# Fitting a nanobody to a helix-turn-helix regulator

The surface this nanobody covers is a patch of helices and loops on a helix-turn-helix transcriptional regulator from Fructobacillus. It mixes hydrophobic side chains, charged groups and exposed backbone.

Target sequence: MKVYLAHHYQDRITLESLAEAFQVSTGVLHRAFMTLTDESPQAYLVRLRMYHAKKMLRDGNEAVALIGLKVGIPNLSYFNTVFKQQVGQTAVQYRKKITKQKATHLFGESFFSHHLPVTS

Starting nanobody (VHH): QVQLQESGGGLVQTGGSLRLSCKASGRIFSSLSMAWSRQAPGKQREFVASIASLIGATYYSGSVKGRFTVSRDNAKETVYLQMNDLKPEDSAVYYCAADDDLTGPVLDLGAKYWGRGTQVTVSS

Residues are numbered sequentially along each chain, without an antibody numbering scheme. All structures and binding effects here are computed rather than measured. Each candidate is made from the running best, initially the starting nanobody, and its mutations carry forward only if it takes over that place.

## 1. D100->S + G104->V

Q: In the binder's CDR3, D100 hydrogen-bonds to the backbone of target L15 and E16, while G104 grazes target Y78. Does D100->S + G104->V give better predicted affinity than the running best has?

A: No, far poorer predicted affinity. No reliable bound arrangement emerges. Serine may miss the backbone bonds, or valine may distort the loop; the pair leaves this open.

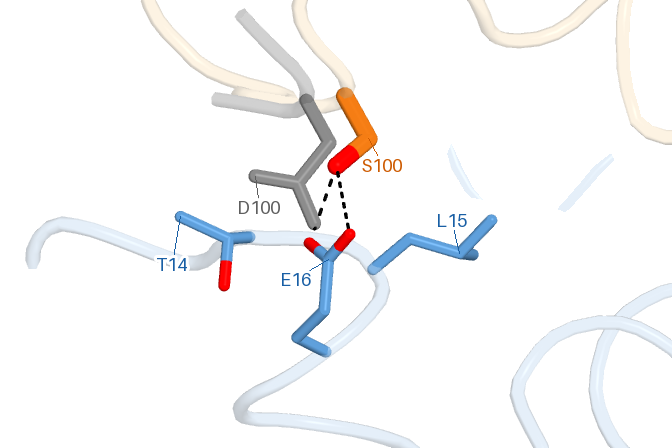
D100->S is shown with the old side chain gray, the new one orange, and target T14, L15 and E16 blue. Only one of the repeated predictions is pictured each time, with dashes for its possible hydrogen bonds; the discussion ignores those that don't recur across predictions.

## 2. I28->S

Q: In CDR1, I28 rests against target L15 and H30. Does I28->S represent an improvement in modelled binding?

A: No, a large predicted regression. The binder's placement becomes uncertain. Small, polar serine probably leaves too little side chain to cover this patch or support CDR1.

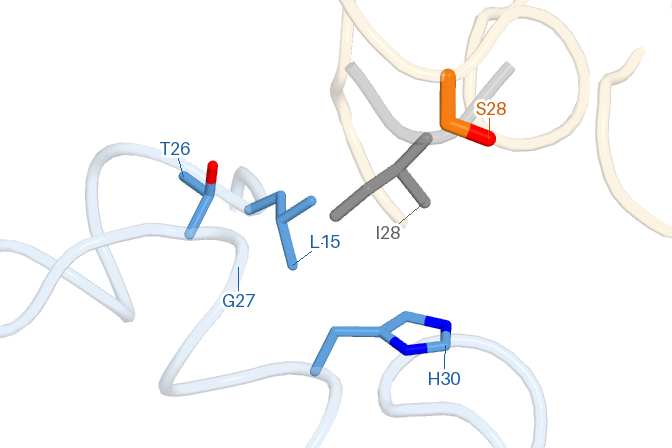
I28->S is shown with target L15, T26, G27 and H30.

## 3. D101->H + L102->E

Q: In CDR3, D101 forms a salt bridge with target R12, and L102 nestles among target I13, T14, L15, Q42 and L45. Is the target expected to be bound less tightly after D101->H + L102->E?

A: Yes, much less tightly in the prediction, with no convincing complex. Losing the salt bridge and burying a charge among hydrophobic side chains are both plausible costs.

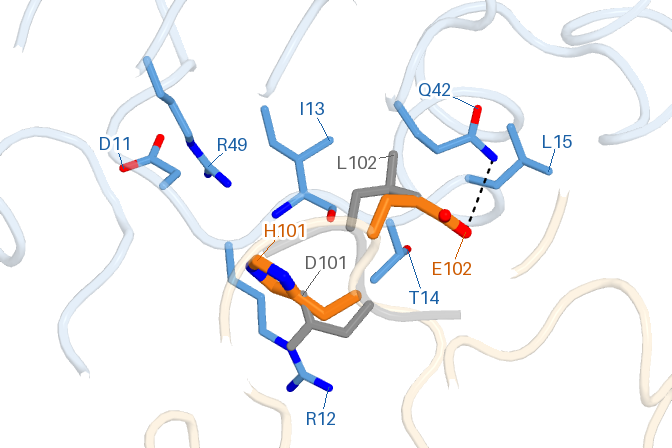
D101->H + L102->E appears with target residues including R12, I13, L15 and Q42.

## 4. P105->V + Y113->H

Q: In CDR3, P105 lies against target Y78, and Y113 only brushes target E16. May I ask whether P105->V + Y113->H is bad news for predicted binding?

A: Yes, the prediction is very bad news. The nanobody has no dependable position on the target. Proline's ring may both shape the loop and suit the tyrosine, though the histidine could also be responsible.

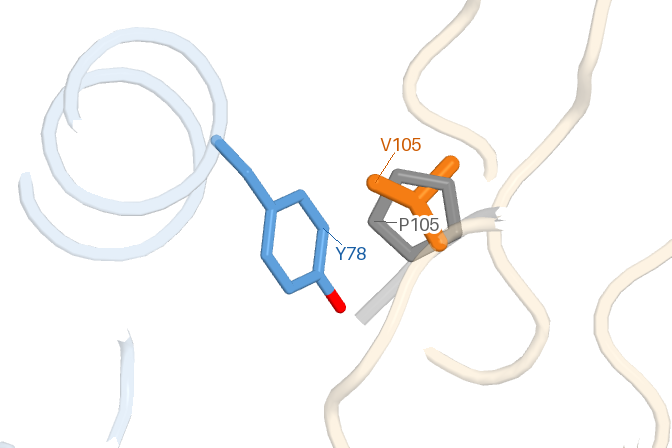
P105->V is shown beside target Y78.

## 5. T103->L + G104->D

Q: CDR3's T103 contacts target I73, and G104 skims target Y78. Is the T103->L + G104->D candidate predicted to be a stronger binder than the running best?

A: No, it is predicted to be far weaker, and its contacts cannot be trusted. Leucine removes a polar group near target backbone, and aspartate adds bulk and charge where there was none. Either could disturb the fit.

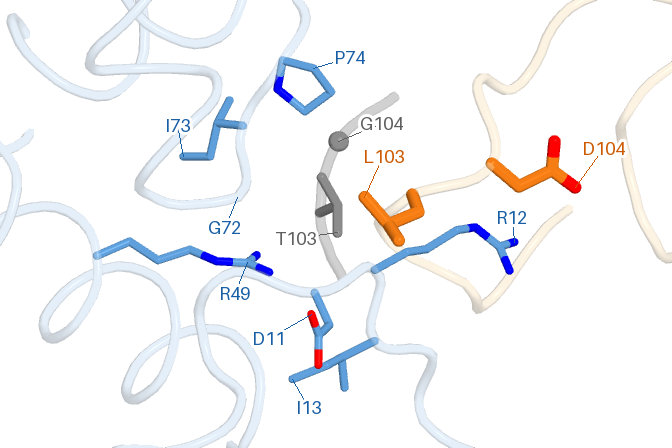
T103->L + G104->D is laid onto the earlier design's pose, with target residues including R12, R49 and I73.

## 6. I55->L + T103->N

Q: CDR2's I55 touches target Y78, T81, V82 and Q85, while CDR3's T103 meets target I73. So, I55->L + T103->N: good idea or bad idea for binding?

A: Good idea, predicted affinity rises, and this becomes the running best. N103 hydrogen-bonds to target R49 and the backbone of D11, I13 and G72, and binder L102 gains a backbone hydrogen bond to R49. L55 keeps only target V82 and Q85, and other losses include binder D99's salt bridge to target R12. Asparagine's amide, both donor and acceptor, suits exposed backbone and may outweigh these losses, but neither mutation is isolated here.

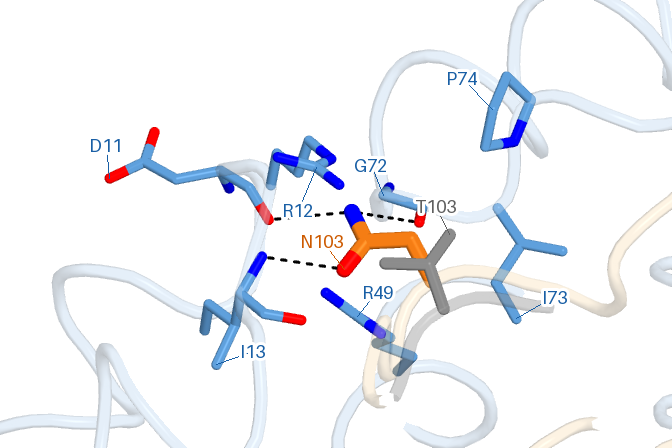
T103->N appears with target residues including D11, I13, R49 and G72.

## 7. S31->R

Q: CDR1's S31 makes only glancing contact with target L15, H30 and Q42. Does S31->R give better computed affinity than the running best has?

A: No, much poorer computed affinity. No clear docking position remains. Long, charged arginine probably cannot fit the space that serine occupies.

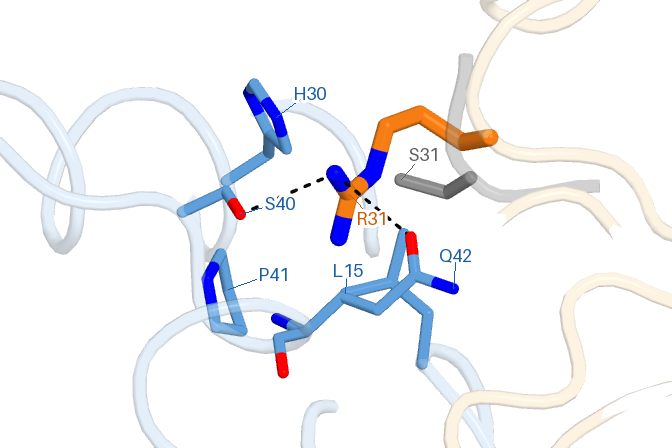
S31->R is shown with target residues including L15, H30 and Q42.

## 8. I28->Y + A57->P

Q: Binder I28 now leans on target H30, and CDR2's A57 just reaches target T81. Does I28->Y + A57->P improve predicted binding?

A: No, it is a predicted regression. Y28 lies against target L15 and T26 instead of H30. P57 meets target Y78 and T81, while binder L55 loses target V82. The new packing may come at the expense of a better existing fit.

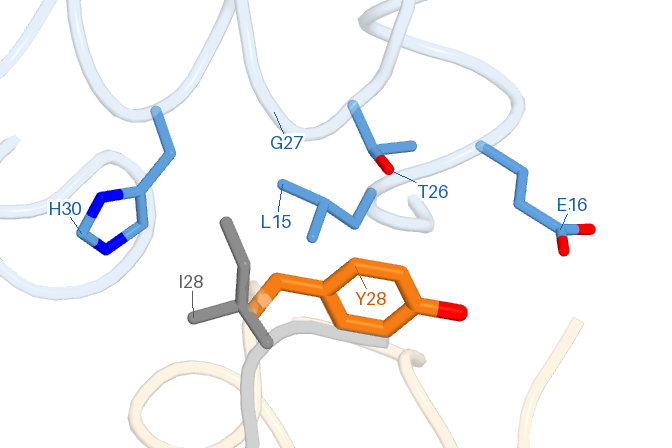
I28->Y appears with target residues including L15, T26 and H30.

## 9. G104->T + Y113->A

Q: Binder G104 and Y113 lightly touch target Y78 and E16, respectively. Will the modelled target be bound less tightly after G104->T + Y113->A?

A: Yes, far less tightly by prediction, and the complex is poorly defined. Such faint contacts do not explain the loss. Either residue may instead help maintain CDR3's shape.

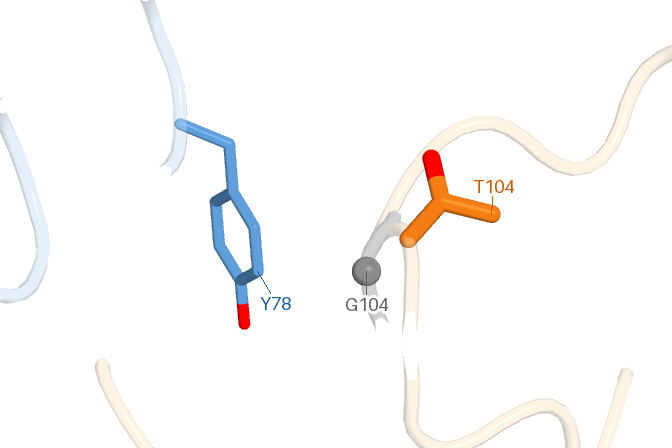
G104->T is shown beside target Y78.

## 10. S33->N

Q: CDR1's S33 has no consistent contact with the target. Could you tell me whether S33->N is bad news for binding?

A: No, it is good news for predicted binding, and N33 joins the running best. It makes no lasting target contact either, and binder N103 loses its hydrogen bond to target R49. The contacts do not explain the gain; an effect on loop shape is possible.

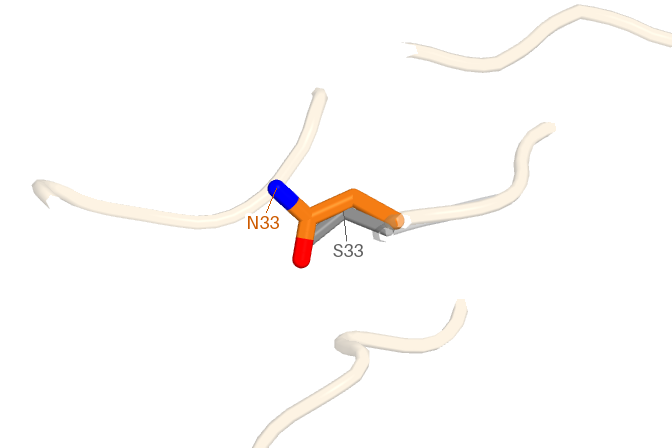
S33->N is shown with no target residue close enough to draw.

## 11. D101->W

Q: Binder D101 pairs its negative charge with target R12. Is the D101->W candidate expected to bind more strongly than the running best?

A: No, it is expected to be much weaker. Tryptophan rests against R12 but cannot form a salt bridge, suggesting that bulk is a poor substitute for complementary charge here.

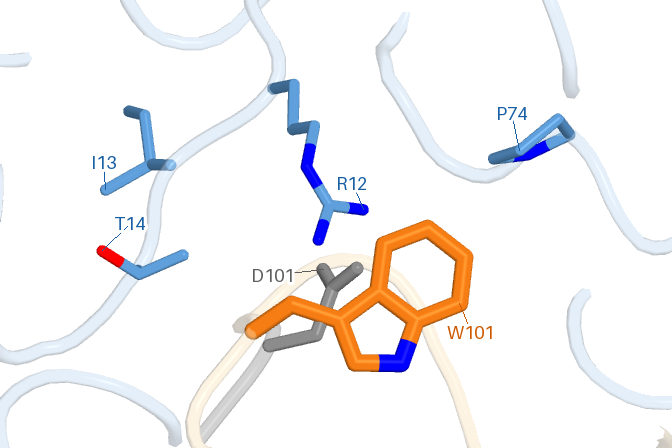
D101->W appears with target R12, I13, T14 and P74.

## 12. S53->G + Y59->N

Q: In CDR2, S53 hydrogen-bonds to target Q42, and Y59 sits against target Y78. How about S53->G + Y59->N: good idea or bad idea?

A: Bad idea; predicted binding drops sharply. Neither new residue holds a target contact, and binder L107 loses target N75, although binder R27 gains a hydrogen bond to target T26. Lost aromatic packing or a more flexible CDR2 could be the cause.

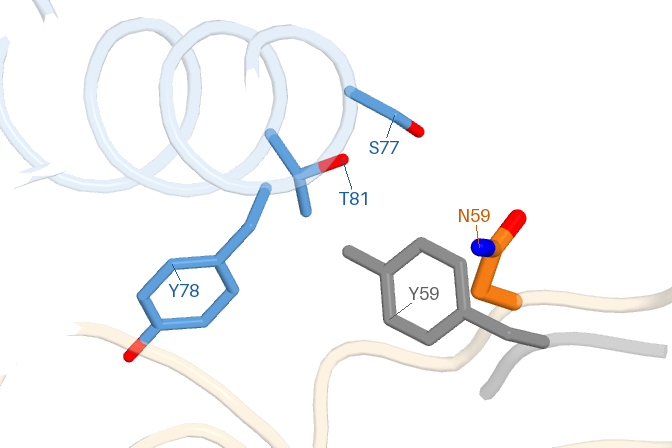
Y59->N is shown with target S77, Y78 and T81.

## 13. L55->K + D100->L

Q: Binder L55 covers target V82 and Q85. Binder D100 bonds to the backbone of target L15 and E16, close to E16's like charge. Does L55->K + D100->L give better predicted affinity?

A: No, poorer predicted affinity. K55 keeps Q85 but loses V82. L100 touches L15 and E16 and retains the backbone-to-backbone bond, and binder Y113 gains a hydrogen bond to E16. Relieving the repulsion apparently cannot repay the lost aspartate hydrogen bonds, the lost V82 packing, or both.

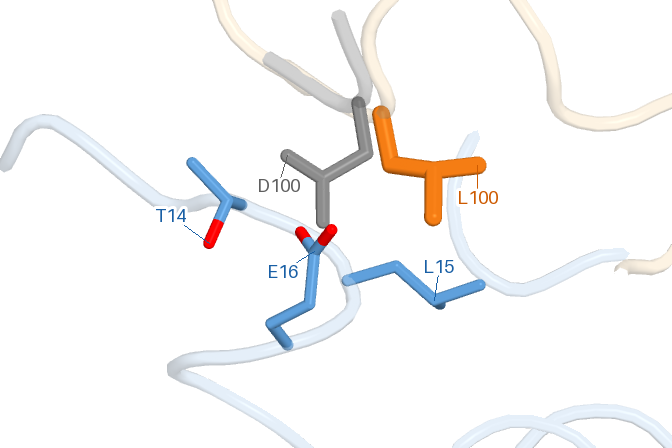
D100->L appears with target T14, L15 and E16.

## 14. S53->Q

Q: Binder S53 makes a hydrogen bond with target Q42. Does S53->Q represent an improvement in computed binding?

A: No; computed binding is about the same, so the running best stays. Glutamine only grazes Q42, which suggests that the serine's hydrogen bond is dispensable. The loss in candidate 12 may therefore owe more to Y59->N or to glycine's flexibility.

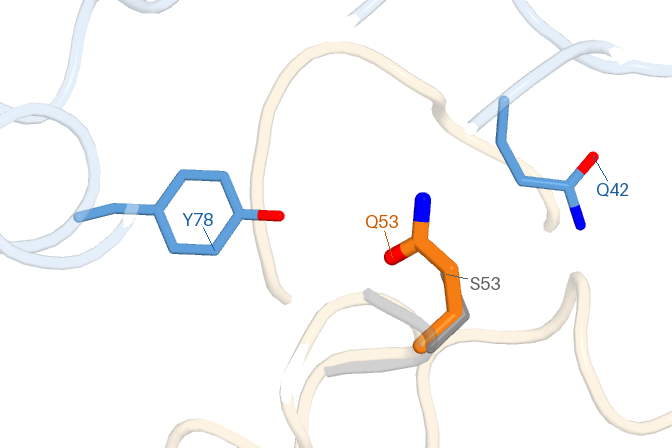
S53->Q is shown with target Q42 and Y78.

## 15. G104->P

Q: Binder G104 scarcely contacts target Y78. Is the target predicted to be bound less tightly after G104->P?

A: Yes, far less tightly in the model, with no credible bound arrangement. This mutation isolates the position, and the candidates carrying valine, aspartate or threonine here fare similarly. The loop probably needs glycine's small size or unusual backbone angles.

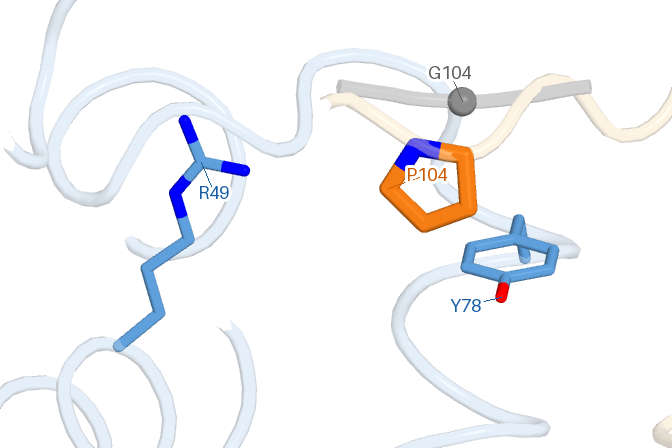
G104->P appears with target R49 and Y78.

## 16. S31->I + N103->W

Q: Binder S31 brushes target L15 and Q42, while binder N103 touches target R12 and bonds to the backbone of D11, I13 and G72. If you don't mind my asking, is S31->I + N103->W bad news for binding?

A: Yes, very bad news for predicted binding. The binder cannot be placed reliably. Tryptophan is unlikely to reproduce the amide's hydrogen bonds, and isoleucine may crowd position 31, as arginine seems to.

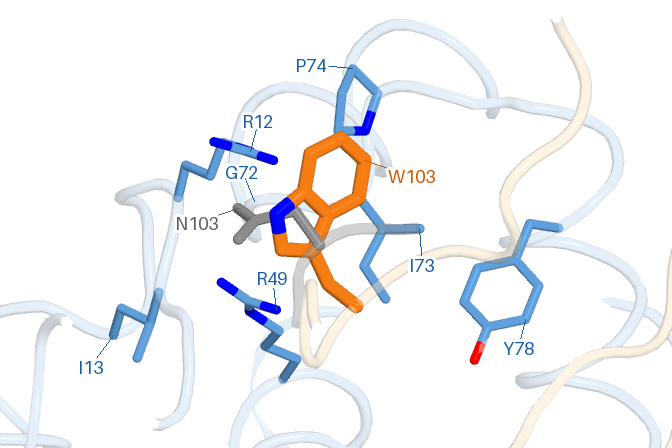
N103->W is shown with target residues including R12, I13, R49 and G72.

## 17. I28->T + L55->I

Q: Binder I28 contacts target H30, and binder L55 contacts target V82 and Q85. Is I28->T + L55->I modelled as a stronger binder than the running best?

A: No, it is modelled as roughly equivalent and is not kept. T28 only skims H30, while I55 adds target T81 and binder A57 meets target Y78. Gains and losses may cancel, or threonine may preserve enough of isoleucine's branched shape, which serine lacks.

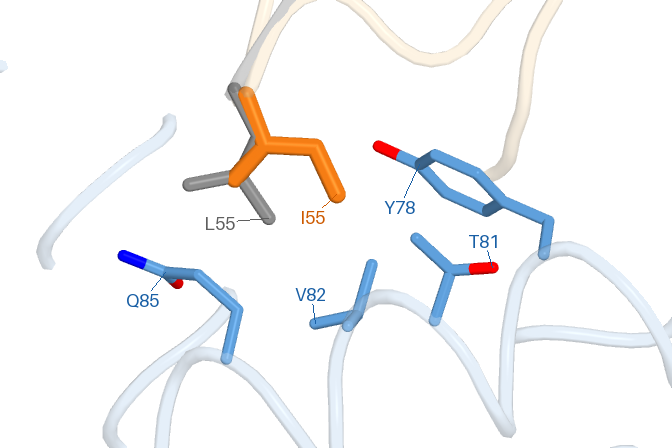
L55->I appears with target Y78, T81, V82 and Q85.

## 18. L102->F + V106->I

Q: In CDR3, L102 sits among target I13, T14, Q42 and L45, its backbone bonded to I13 and R49. Binder V106 has no persistent target contact. So, L102->F + V106->I: good idea or bad idea?

A: Good idea, predicted affinity rises, and both mutations enter the running best. F102 keeps leucine's contacts and adds target L15 and P41, while binder N103 regains its bond to R49. I106 still has no regular target contact. The aromatic ring plausibly fills the pocket better, though an indirect contribution from I106 cannot be excluded.

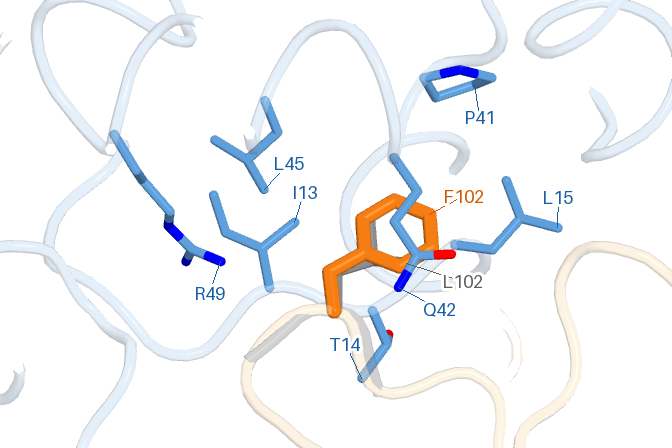
L102->F is shown with target residues including I13, L15, P41 and L45.

## The overall best design

Candidate 18 is the overall best and is predicted to bind far better than the start. It carries S33->N + I55->L + L102->F + T103->N + V106->I.

Final sequence: QVQLQESGGGLVQTGGSLRLSCKASGRIFSSLNMAWSRQAPGKQREFVASIASLLGATYYSGSVKGRFTVSRDNAKETVYLQMNDLKPEDSAVYYCAADDDFNGPILDLGAKYWGRGTQVTVSS

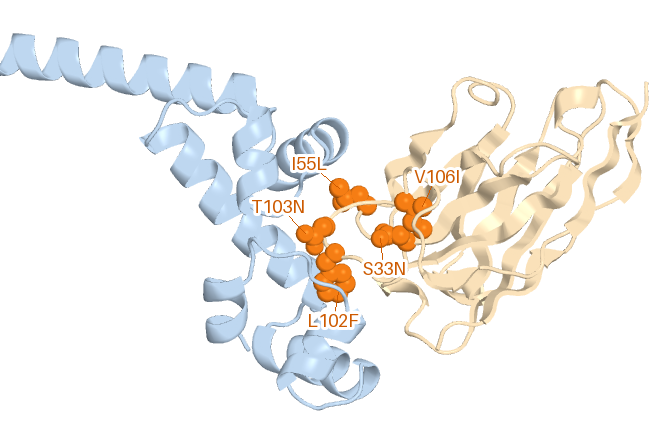
The whole final complex is shown with the target pale blue, the binder pale orange, and side chains that differ from the start as orange spheres.

## What this target wants from a binder

The predictions favor an interface centred on CDR3. They favor aspartate at binder position 101 to pair with target R12, and a large hydrophobic side chain at 102 for the pocket lined by target I13, L15, P41 and L45. On either side, compact polar residues, D100 and N103, bond to exposed target backbone. Glycine is favored at 104, followed by P105 against target Y78. The preferences at 100, 102, 103 and 105 rest on paired mutations and are less certain.

Around that core, the predictions favor a medium-sized branched residue at binder position 28 near target H30, small serine at 31, and asparagine at 33 for reasons the contacts do not reveal. In CDR2, paired mutations point to leucine or isoleucine at 55 against target V82, and to keeping tyrosine at 59. Position 53 accepts serine or glutamine.

The predictions argue against replacing binder G104, trading the charge at 101 for bulk, shrinking 28 to serine or enlarging 31. More tentatively, they discourage charges at the hydrophobic positions 55 and 102.